The starting design was a helical minibinder of 86 residues, and its target was a cupin from Betaproteobacteria. Every structure and outcome described here was computed, and no affinity was measured.

Target sequence: MNSAGFDPRYRKGDELPWVPFAPYNDKVGIKLLQVDPIRGEMVLLMRVPAGVFLGAHNHRGRVVLYTIRGGWRYLEHDWVARTGDFVYETAGSRHSFQGEPDSDTEMFVIVDGSLEFLDAEGNIYAIEDWRSMLKRLEAHCHIKGIPVPDLVQFPRA

Starting design: MSDYFGNINSDDLPLFLYQLLVLSADSIEPEIREKLRKEAGDDKDEFELLLSFYMAKAAMKAMGYSDEDVEEYRERAREVIRENFR

The two are predicted to dock like this:
Amino acid sequence: MNSAGFDPRYRKGDELPWVPFAPYNDKVGIKLLQVDPIRGEMVLLMRVPAGVFLGAHNHRGRVVLYTIRGGWRYLEHDWVARTGDFVYETAGSRHSFQGEPDSDTEMFVIVDGSLEFLDAEGNIYAIEDWRSMLKRLEAHCHIKGIPVPDLVQFPRA
Amino acid sequence: MSDYFGNINSDDLPLFLYQLLVLSADSIEPEIREKLRKEAGDDKDEFELLLSFYMAKAAMKAMGYSDEDVEEYRERAREVIRENFR
Repeated sequence: MNSAGFDPRYRKGDELPWVPFAPYNDKVGIKLLQVDPIRGEMVLLMRVPAGVFLGAHNHRGRVVLYTIRGGWRYLEHDWVARTGDFVYETAGSRHSFQGEPDSDTEMFVIVDGSLEFLDAEGNIYAIEDWRSMLKRLEAHCHIKGIPVPDLVQFPRA
Repeated sequence: MSDYFGNINSDDLPLFLYQLLVLSADSIEPEIREKLRKEAGDDKDEFELLLSFYMAKAAMKAMGYSDEDVEEYRERAREVIRENFR
């Protein structure tokens, strides 16, 4: 009887890299915390300097967002999320993200499924999921000469 | 805070371009990927460049860059890739 598959996974957040979210906006930082290939799920931190924009994209799965600090909005909605605010999105949302001009923003985010980035005509030009996010992390670590952290979560029976 | 599209002479541009080449290989929708593969013909290096430029152009236009900015980026990026990676 081995409970290893039930134990919590611990990671020191300060030891994980911030990776530019190229090419969508390299001023946006992504700190990948965990991926679950079974669910197709990513857990990450996102940071957005004041006024920074992330263009229109679809989410094929749910998105959970909690604002650690700062303020941001989706251009398609008339609310602004600020420190302590929670946003839950069901599958199929489409939005453009805008950091507020008065503060830097950091968020905790869970993303299920894929993101589909849209060009000016509304056509999908790029698709991101747990696999591409791992490749992004691996490429960053390779260039920086640092070890790739093990962020993959598989249930161990 | 840098914007590599707006600062094509950054010392970090080669690192950015390497990441973009890696990402564009697998992040582009299959129908577009196949169109670009046919446009490149047998030239594998050109195919990889076309993929990365397709993503960069779409991202740049979404951020409000002009066609002239996109062409300037394309010319500089091609030079940097050849000097550092090809």

The binder's first helix lay against a helix of the target. Along it, Leu15, Tyr18, Gln19, Val22 and Leu23 covered the target's Arg136, Ala139, His142 and Ile143, while the binder's Asp26 formed a salt bridge with target Lys135. Next door, binder Ser27 made a backbone hydrogen bond to Ile127, in a target strand.

The binder also gathered around the target loop running from Ala22 to Asp26. Phe16 and Leu20 reached it from the first helix, Met55, Ala59 and Met63 from the third, and Tyr4 and Phe5 from the N-terminal loop. The third helix additionally rested Tyr54 and Ala58 on target Tyr125. Each round tested a mutation in the best design so far, called the parent.

The first round tried Met63Asn, and the predicted outcome for target engagement was essentially no change. In the binder's third helix, methionine had rested against target Asn25, whereas asparagine hydrogen-bonded to the backbone of target Tyr24. Small packing gains appeared along the first helix too, but trading a nonpolar contact for a polar one seemed to come out even. The starting design remained the parent.

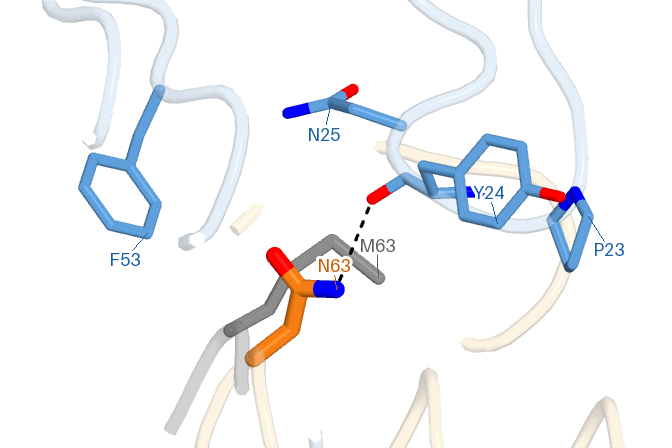
Met63Asn near target Pro23, Tyr24 and Asn25, with the old side chain in gray, the new one in orange and target residues in blue. The close-ups each come from a single predicted structure, whose polar contacts are dashed; only those that persist from model to model count as bonds in the text.

Compared with the parent, the binder carrying Leu15Ala showed a gain in predicted affinity. Both leucine and alanine touched target Ile143 from the first helix, and the only contact lost was a distant one between binder Met63 and target Asn25. The contacts did not explain the gain, although a small, helix-friendly residue may have let the two helices settle together more comfortably. Ala15 was carried forward.

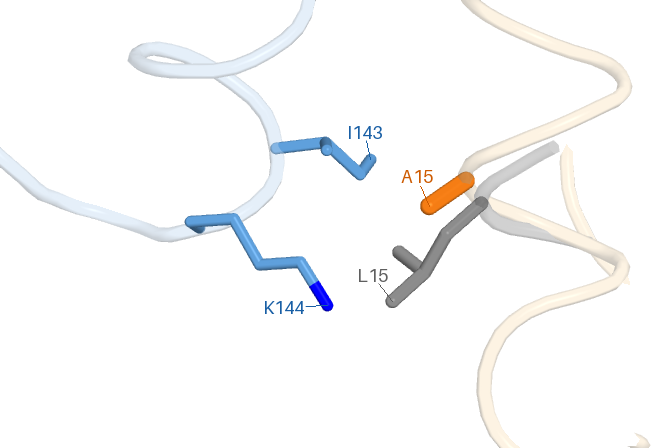
Leu15Ala beside target Ile143 and Lys144.

The Leu23Glu mutant was expected to bind far less avidly than the parent. Two turns further along the same helix, leucine had lain against target Ser132 and Arg136. With glutamate, no reliable binding arrangement emerged. An acid beside an arginine might look attractive, but a charge is costly to shield from water, and this spot probably needed nonpolar packing. The mutation was discarded.

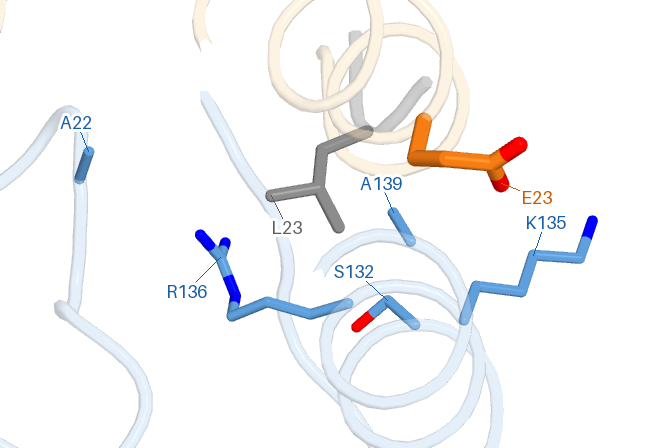
Leu23Glu with target Ser132, Lys135, Arg136 and Ala139.

Following Leu23Val, the complex showed greatly improved binding in the prediction. Valine kept the contact with target Arg136 and gave up the one with Ser132. Elsewhere, binder Ala59 lost touch with target Tyr125, while binder Glu29 gained a backbone hydrogen bond to that tyrosine. A shorter side chain that was still nonpolar plausibly let the binder sit closer to the target strand. Val23 joined Ala15 in the parent.

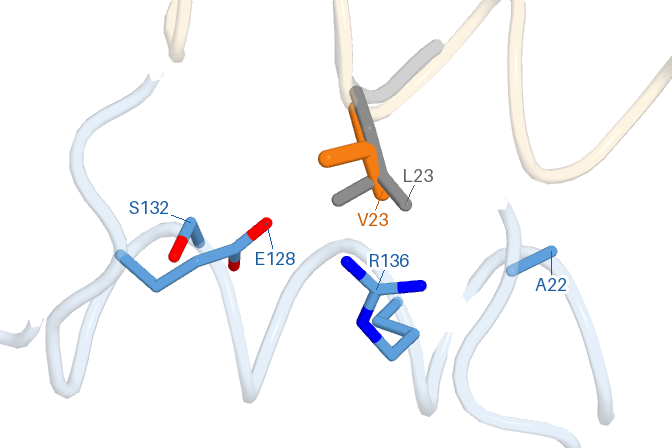
Leu23Val near target Glu128, Ser132 and Arg136.

The model suggested that Ile32Asp severely hindered recognition of the target. Isoleucine, in the binder's second helix, had pressed against target Tyr125, and the aspartate variant could not be placed on the target with confidence. An aromatic ring is a good partner for a branched hydrocarbon, and a short, charged side chain likely removed that packing while being poorly solvated itself. Ile32 stayed.

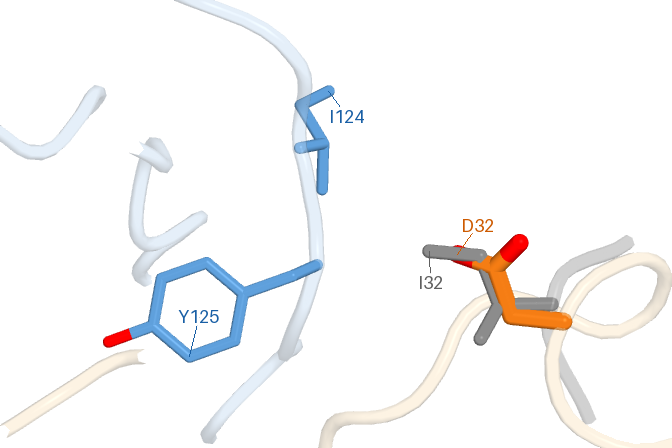
Ile32Asp by target Ile124 and Tyr125, with the variant laid onto the earlier design's pose.

For Asp26Ser in the binder, the computed outcome was about the same engagement as before. The aspartate's salt bridge to target Lys135 disappeared, though serine still touched the lysine. Salt bridges within reach of water often contribute little, because both charges are already well solvated when apart, and that may have been the case here. The parent was unchanged.

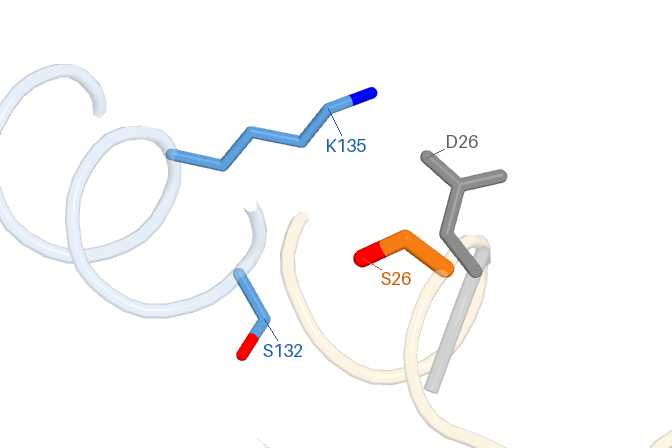
Binder Asp26Ser with target Ser132 and Lys135.

Relative to the parent, Ala59Leu brought a large loss of predicted affinity. Alanine in the third helix had sat directly on target Pro23, and with leucine the modelled complex became uncertain. Since both residues are nonpolar, size was the likely problem: a gap that fitted a methyl group may have had no room for more. Alanine was retained.

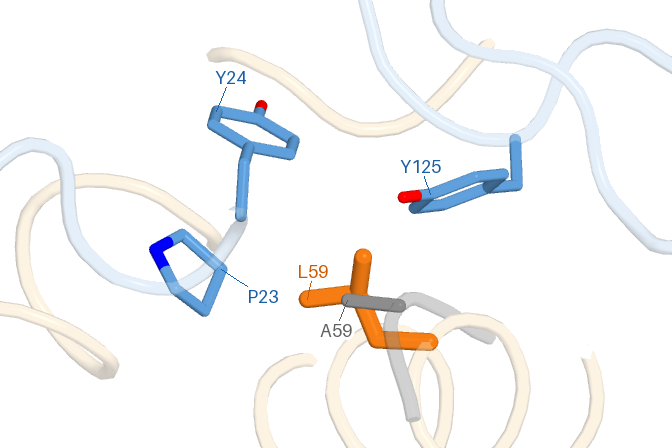
Ala59Leu with target Pro23, Tyr24 and Tyr125.

The Asn7Gly mutant was predicted to bind much as the parent did. Asparagine in the binder's N-terminal loop had leaned on target Lys27, which glycine only grazed. Meanwhile, binder Phe5 and Gly6 gained backbone hydrogen bonds to target Asp26 and Lys27, respectively. A more flexible loop may have made up for the missing side chain, but there was no net benefit to carry forward.

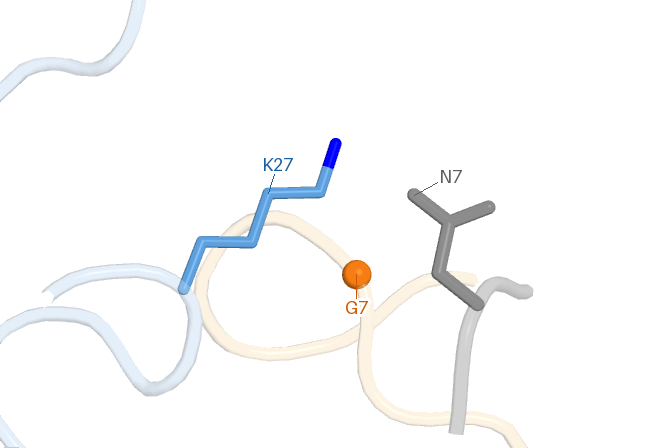
Asn7Gly next to target Lys27.

After Pro30Ser, modelled binding was effectively unchanged. Proline, at the start of the binder's second helix, had only brushed target Ile127, and serine made no consistent contact with the target. With so little interaction to lose, this position appeared to be peripheral. The parent kept its proline.

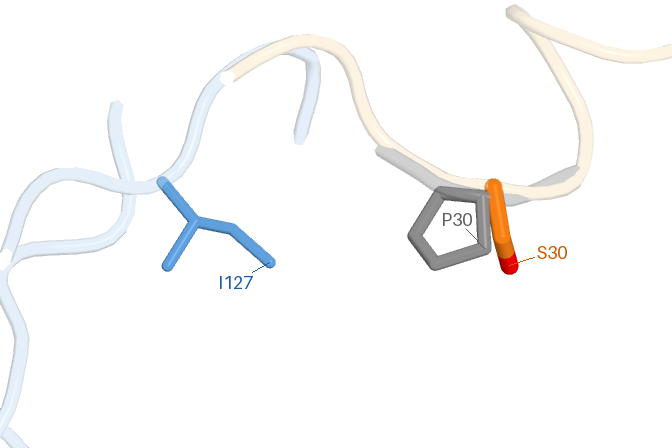
Pro30Ser near target Ile127.

According to the model, Met55Lys strongly impaired recognition. From the third helix, methionine had spanned two parts of the target, Pro23 and Tyr24 in the loop and Tyr125 and Ala126 in the strand. The lysine variant found no convincing way to dock. Lysine is similarly long and flexible, but it would presumably have pushed a charge into this largely nonpolar pocket. It was not adopted.

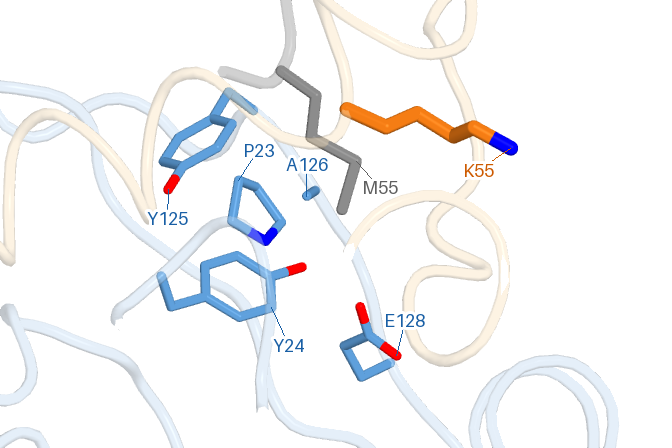
Met55Lys among target Pro23, Tyr24, Tyr125 and Ala126, with the variant laid onto the earlier design's pose.

The predicted outcome of Ala62Val was an improvement in engagement. Alanine, further along the third helix, had scarcely reached target Phe53 and Leu118, whereas valine packed against target Asp119. The extra methyl groups seem to have filled available space, in contrast to the apparently tight fit one turn earlier at position 59. The new parent carried Ala15, Val23 and Val62.

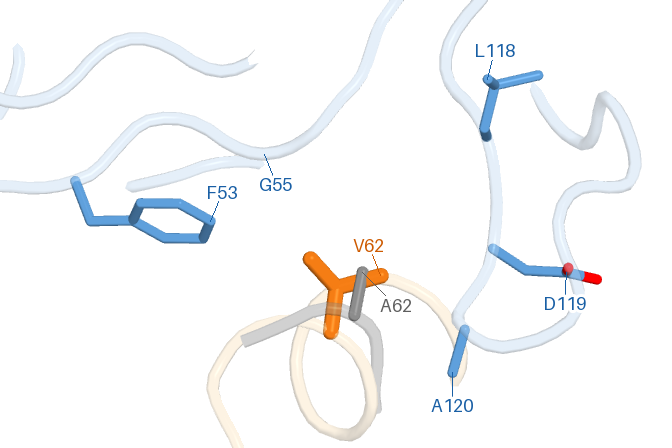
Ala62Val with target Phe53, Leu118, Asp119 and Ala120.

Against this parent, the binder with Leu20Lys showed lower predicted affinity. Leucine in the first helix had covered target Pro23, while lysine instead formed a salt bridge with target Asp26. Binder Met55 picked up target Ala126, but the N-terminal loop pulled away: Tyr4 lost target Asp26, Phe5 lost Pro23, and Asp3 no longer sat near the like charge of that aspartate. The new ion pair apparently could not repay the lost packing, so Leu20 stayed.

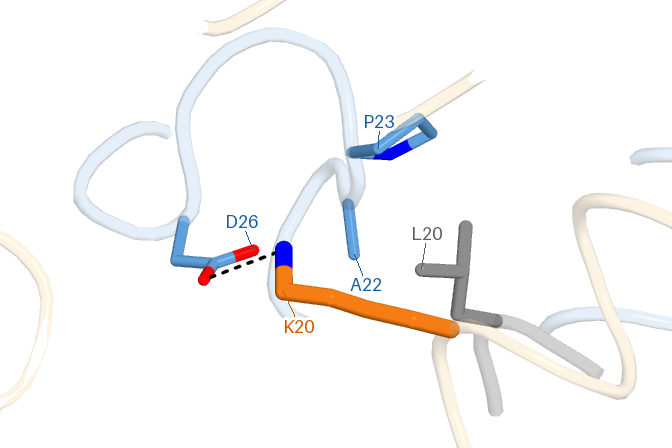
Leu20Lys with target Ala22, Pro23 and Asp26.

The Ser27Leu mutant was expected to bind much more weakly than the parent. Serine, at the end of the first helix, had hydrogen-bonded to the backbone of target Ile127 through both its own backbone and its hydroxyl. Leucine kept the backbone bond and touched target Ala126 and Glu128, but had no hydroxyl to offer.

Binder Glu29 also lost its packing on target Ile124 and its backbone bond to Tyr125. New contacts from binder Tyr4, Gln19 and Val22 did not compensate. The bulkier side chain probably pried the binder away from the strand, and the mutation was dropped.

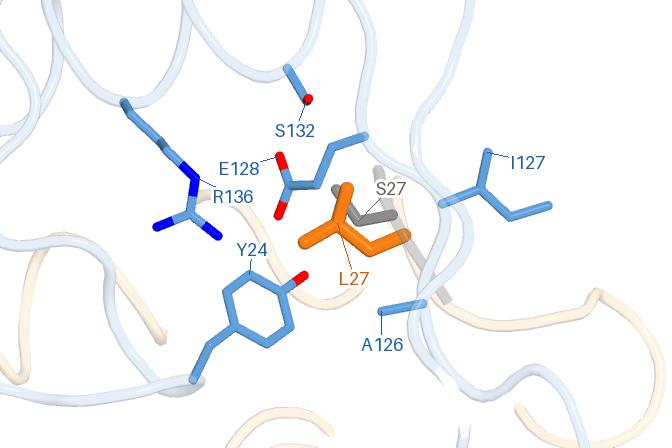
Ser27Leu with target Ala126, Ile127 and Glu128.

With Glu29His, the complex showed about the same computed binding. In the loop after the binder's first helix, histidine did what glutamate had done, lying against target Ile124 and Tyr125 and keeping the backbone bond to Tyr125. Additional contacts from binder Gln19 to target Arg136 and from Met55 to Ala126 made no evident difference. The backbone seemed to matter more here than the side chain's charge, and Glu29 remained.

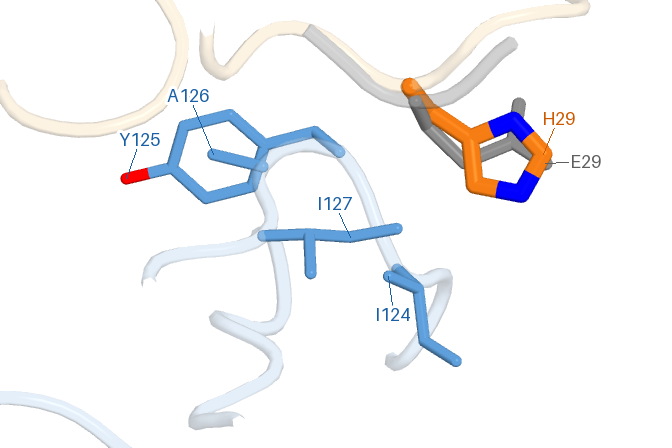
Glu29His alongside target Ile124, Tyr125, Ala126 and Ile127.

The model indicated that Ser2Trp had no real effect on recognition. Serine near the binder's N-terminus had made only glancing contact with target Asp26 and Lys27, and tryptophan merely skimmed Lys27. A large aromatic ring presumably adds little without a surface to settle into. The parent stood.

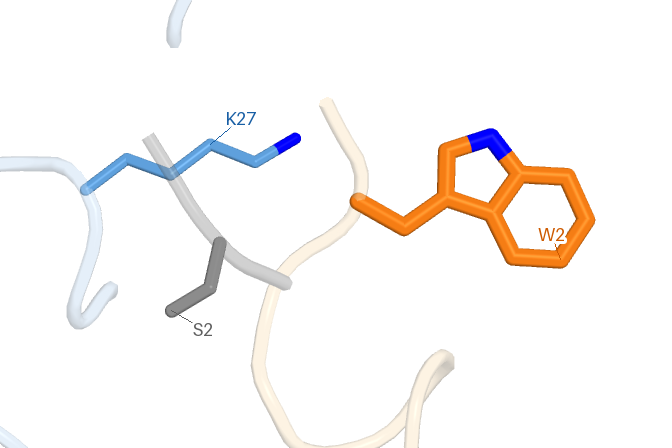
Ser2Trp near target Lys27, with the old binder laid onto the new pose.

For Met55Asp, the predicted outcome was a large loss of engagement. In this parent, methionine nestled against target Pro23, Tyr24 and Tyr125, and replacing it with aspartate left no trustworthy model of the complex. As with lysine, the likely cause was a charge where nonpolar packing had been, now compounded by a shorter reach. The mutation was set aside.

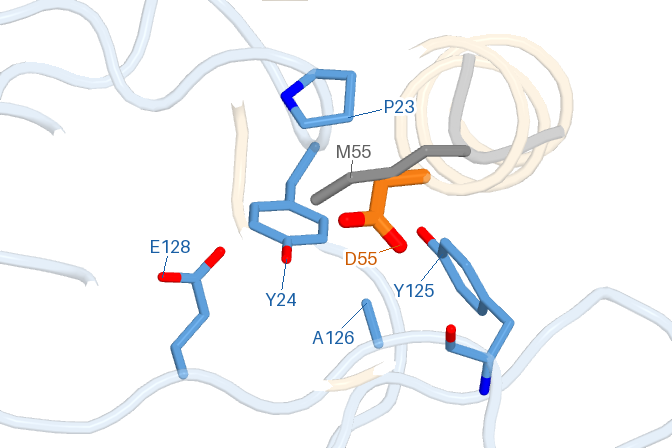
Met55Asp among target Pro23, Tyr24 and Tyr125, with the variant laid onto the earlier design's pose.

Compared with the parent, the binder carrying Met55Tyr showed a steep drop in predicted affinity. Tyrosine touched Tyr125 and Ala126 on the target strand but lost Pro23 and Tyr24 in the loop. Being uncharged was evidently not enough, and a rigid ring probably could not follow the pocket's shape as methionine did. The parent was kept.

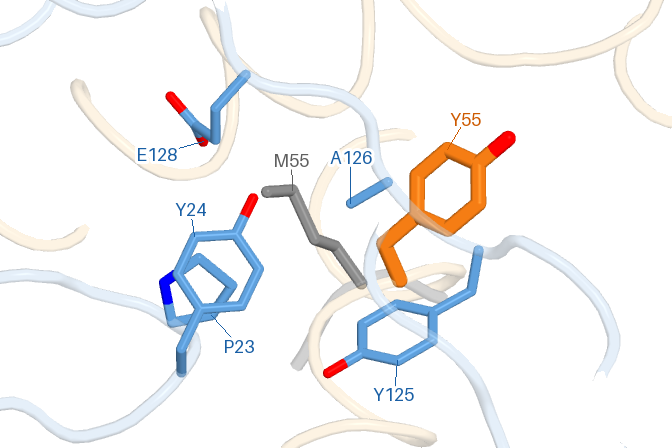
Met55Tyr with target Pro23, Tyr24, Tyr125 and Ala126.

The Met55Ala mutant was predicted to bind far less avidly than the parent. Methionine's contacts with target Pro23, Tyr24 and Tyr125 gave way to a complex whose arrangement was in doubt. Alanine added neither charge nor bulk, which suggests that leaving the pocket empty was damaging in itself. Methionine, the only residue tried here that was long, flexible and nonpolar at once, stayed in place.

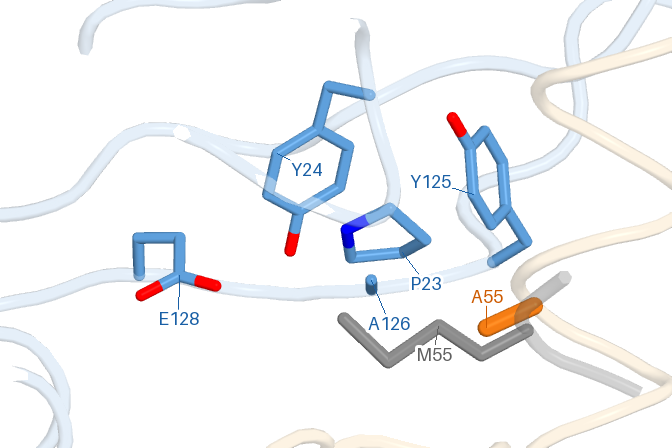
Met55Ala with target Pro23, Tyr24, Tyr125 and Ala126.

The best design overall therefore combined Leu15Ala, Leu23Val and Ala62Val. Its interface was modelled with confidence, and its predicted binding was far better than that of the starting design.

Final design: MSDYFGNINSDDLPAFLYQLLVVSADSIEPEIREKLRKEAGDDKDEFELLLSFYMAKAAMKVMGYSDEDVEEYRERAREVIRENFR

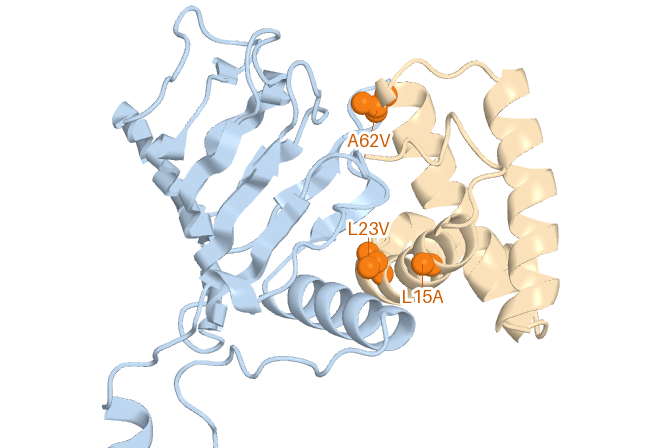
The whole final complex, with the target in pale blue, the binder in pale orange and the side chains that differ from the start as orange spheres.

For this target, the predictions favored closely fitted nonpolar packing around its Pro23, Tyr24 and Tyr125. On the binder, that meant a flexible methionine at 55 bridging loop and strand, leucine at 20 and a small alanine at 59 against the proline, and isoleucine at 32 against Tyr125. Valine at 62 extended the patch to target Asp119.

Along the target helix, the predictions preferred compact nonpolar residues, with alanine at binder position 15 facing Ile143 and valine at 23 facing Arg136. At the target strand, they favored backbone hydrogen bonds from binder positions 27 and 29, supported by a small serine at 27 whose hydroxyl could join in. The substitutions tried at binder positions 2, 7, 26, 29, 30 and 63 made little predicted difference.

The changes to avoid, by the same predictions, were charges in place of the nonpolar residues at 20, 23, 32 and 55, extra bulk at 27 or 59, and either a rigid ring or a very short side chain at 55. Fitting the available space appeared to count for more than adding a salt bridge.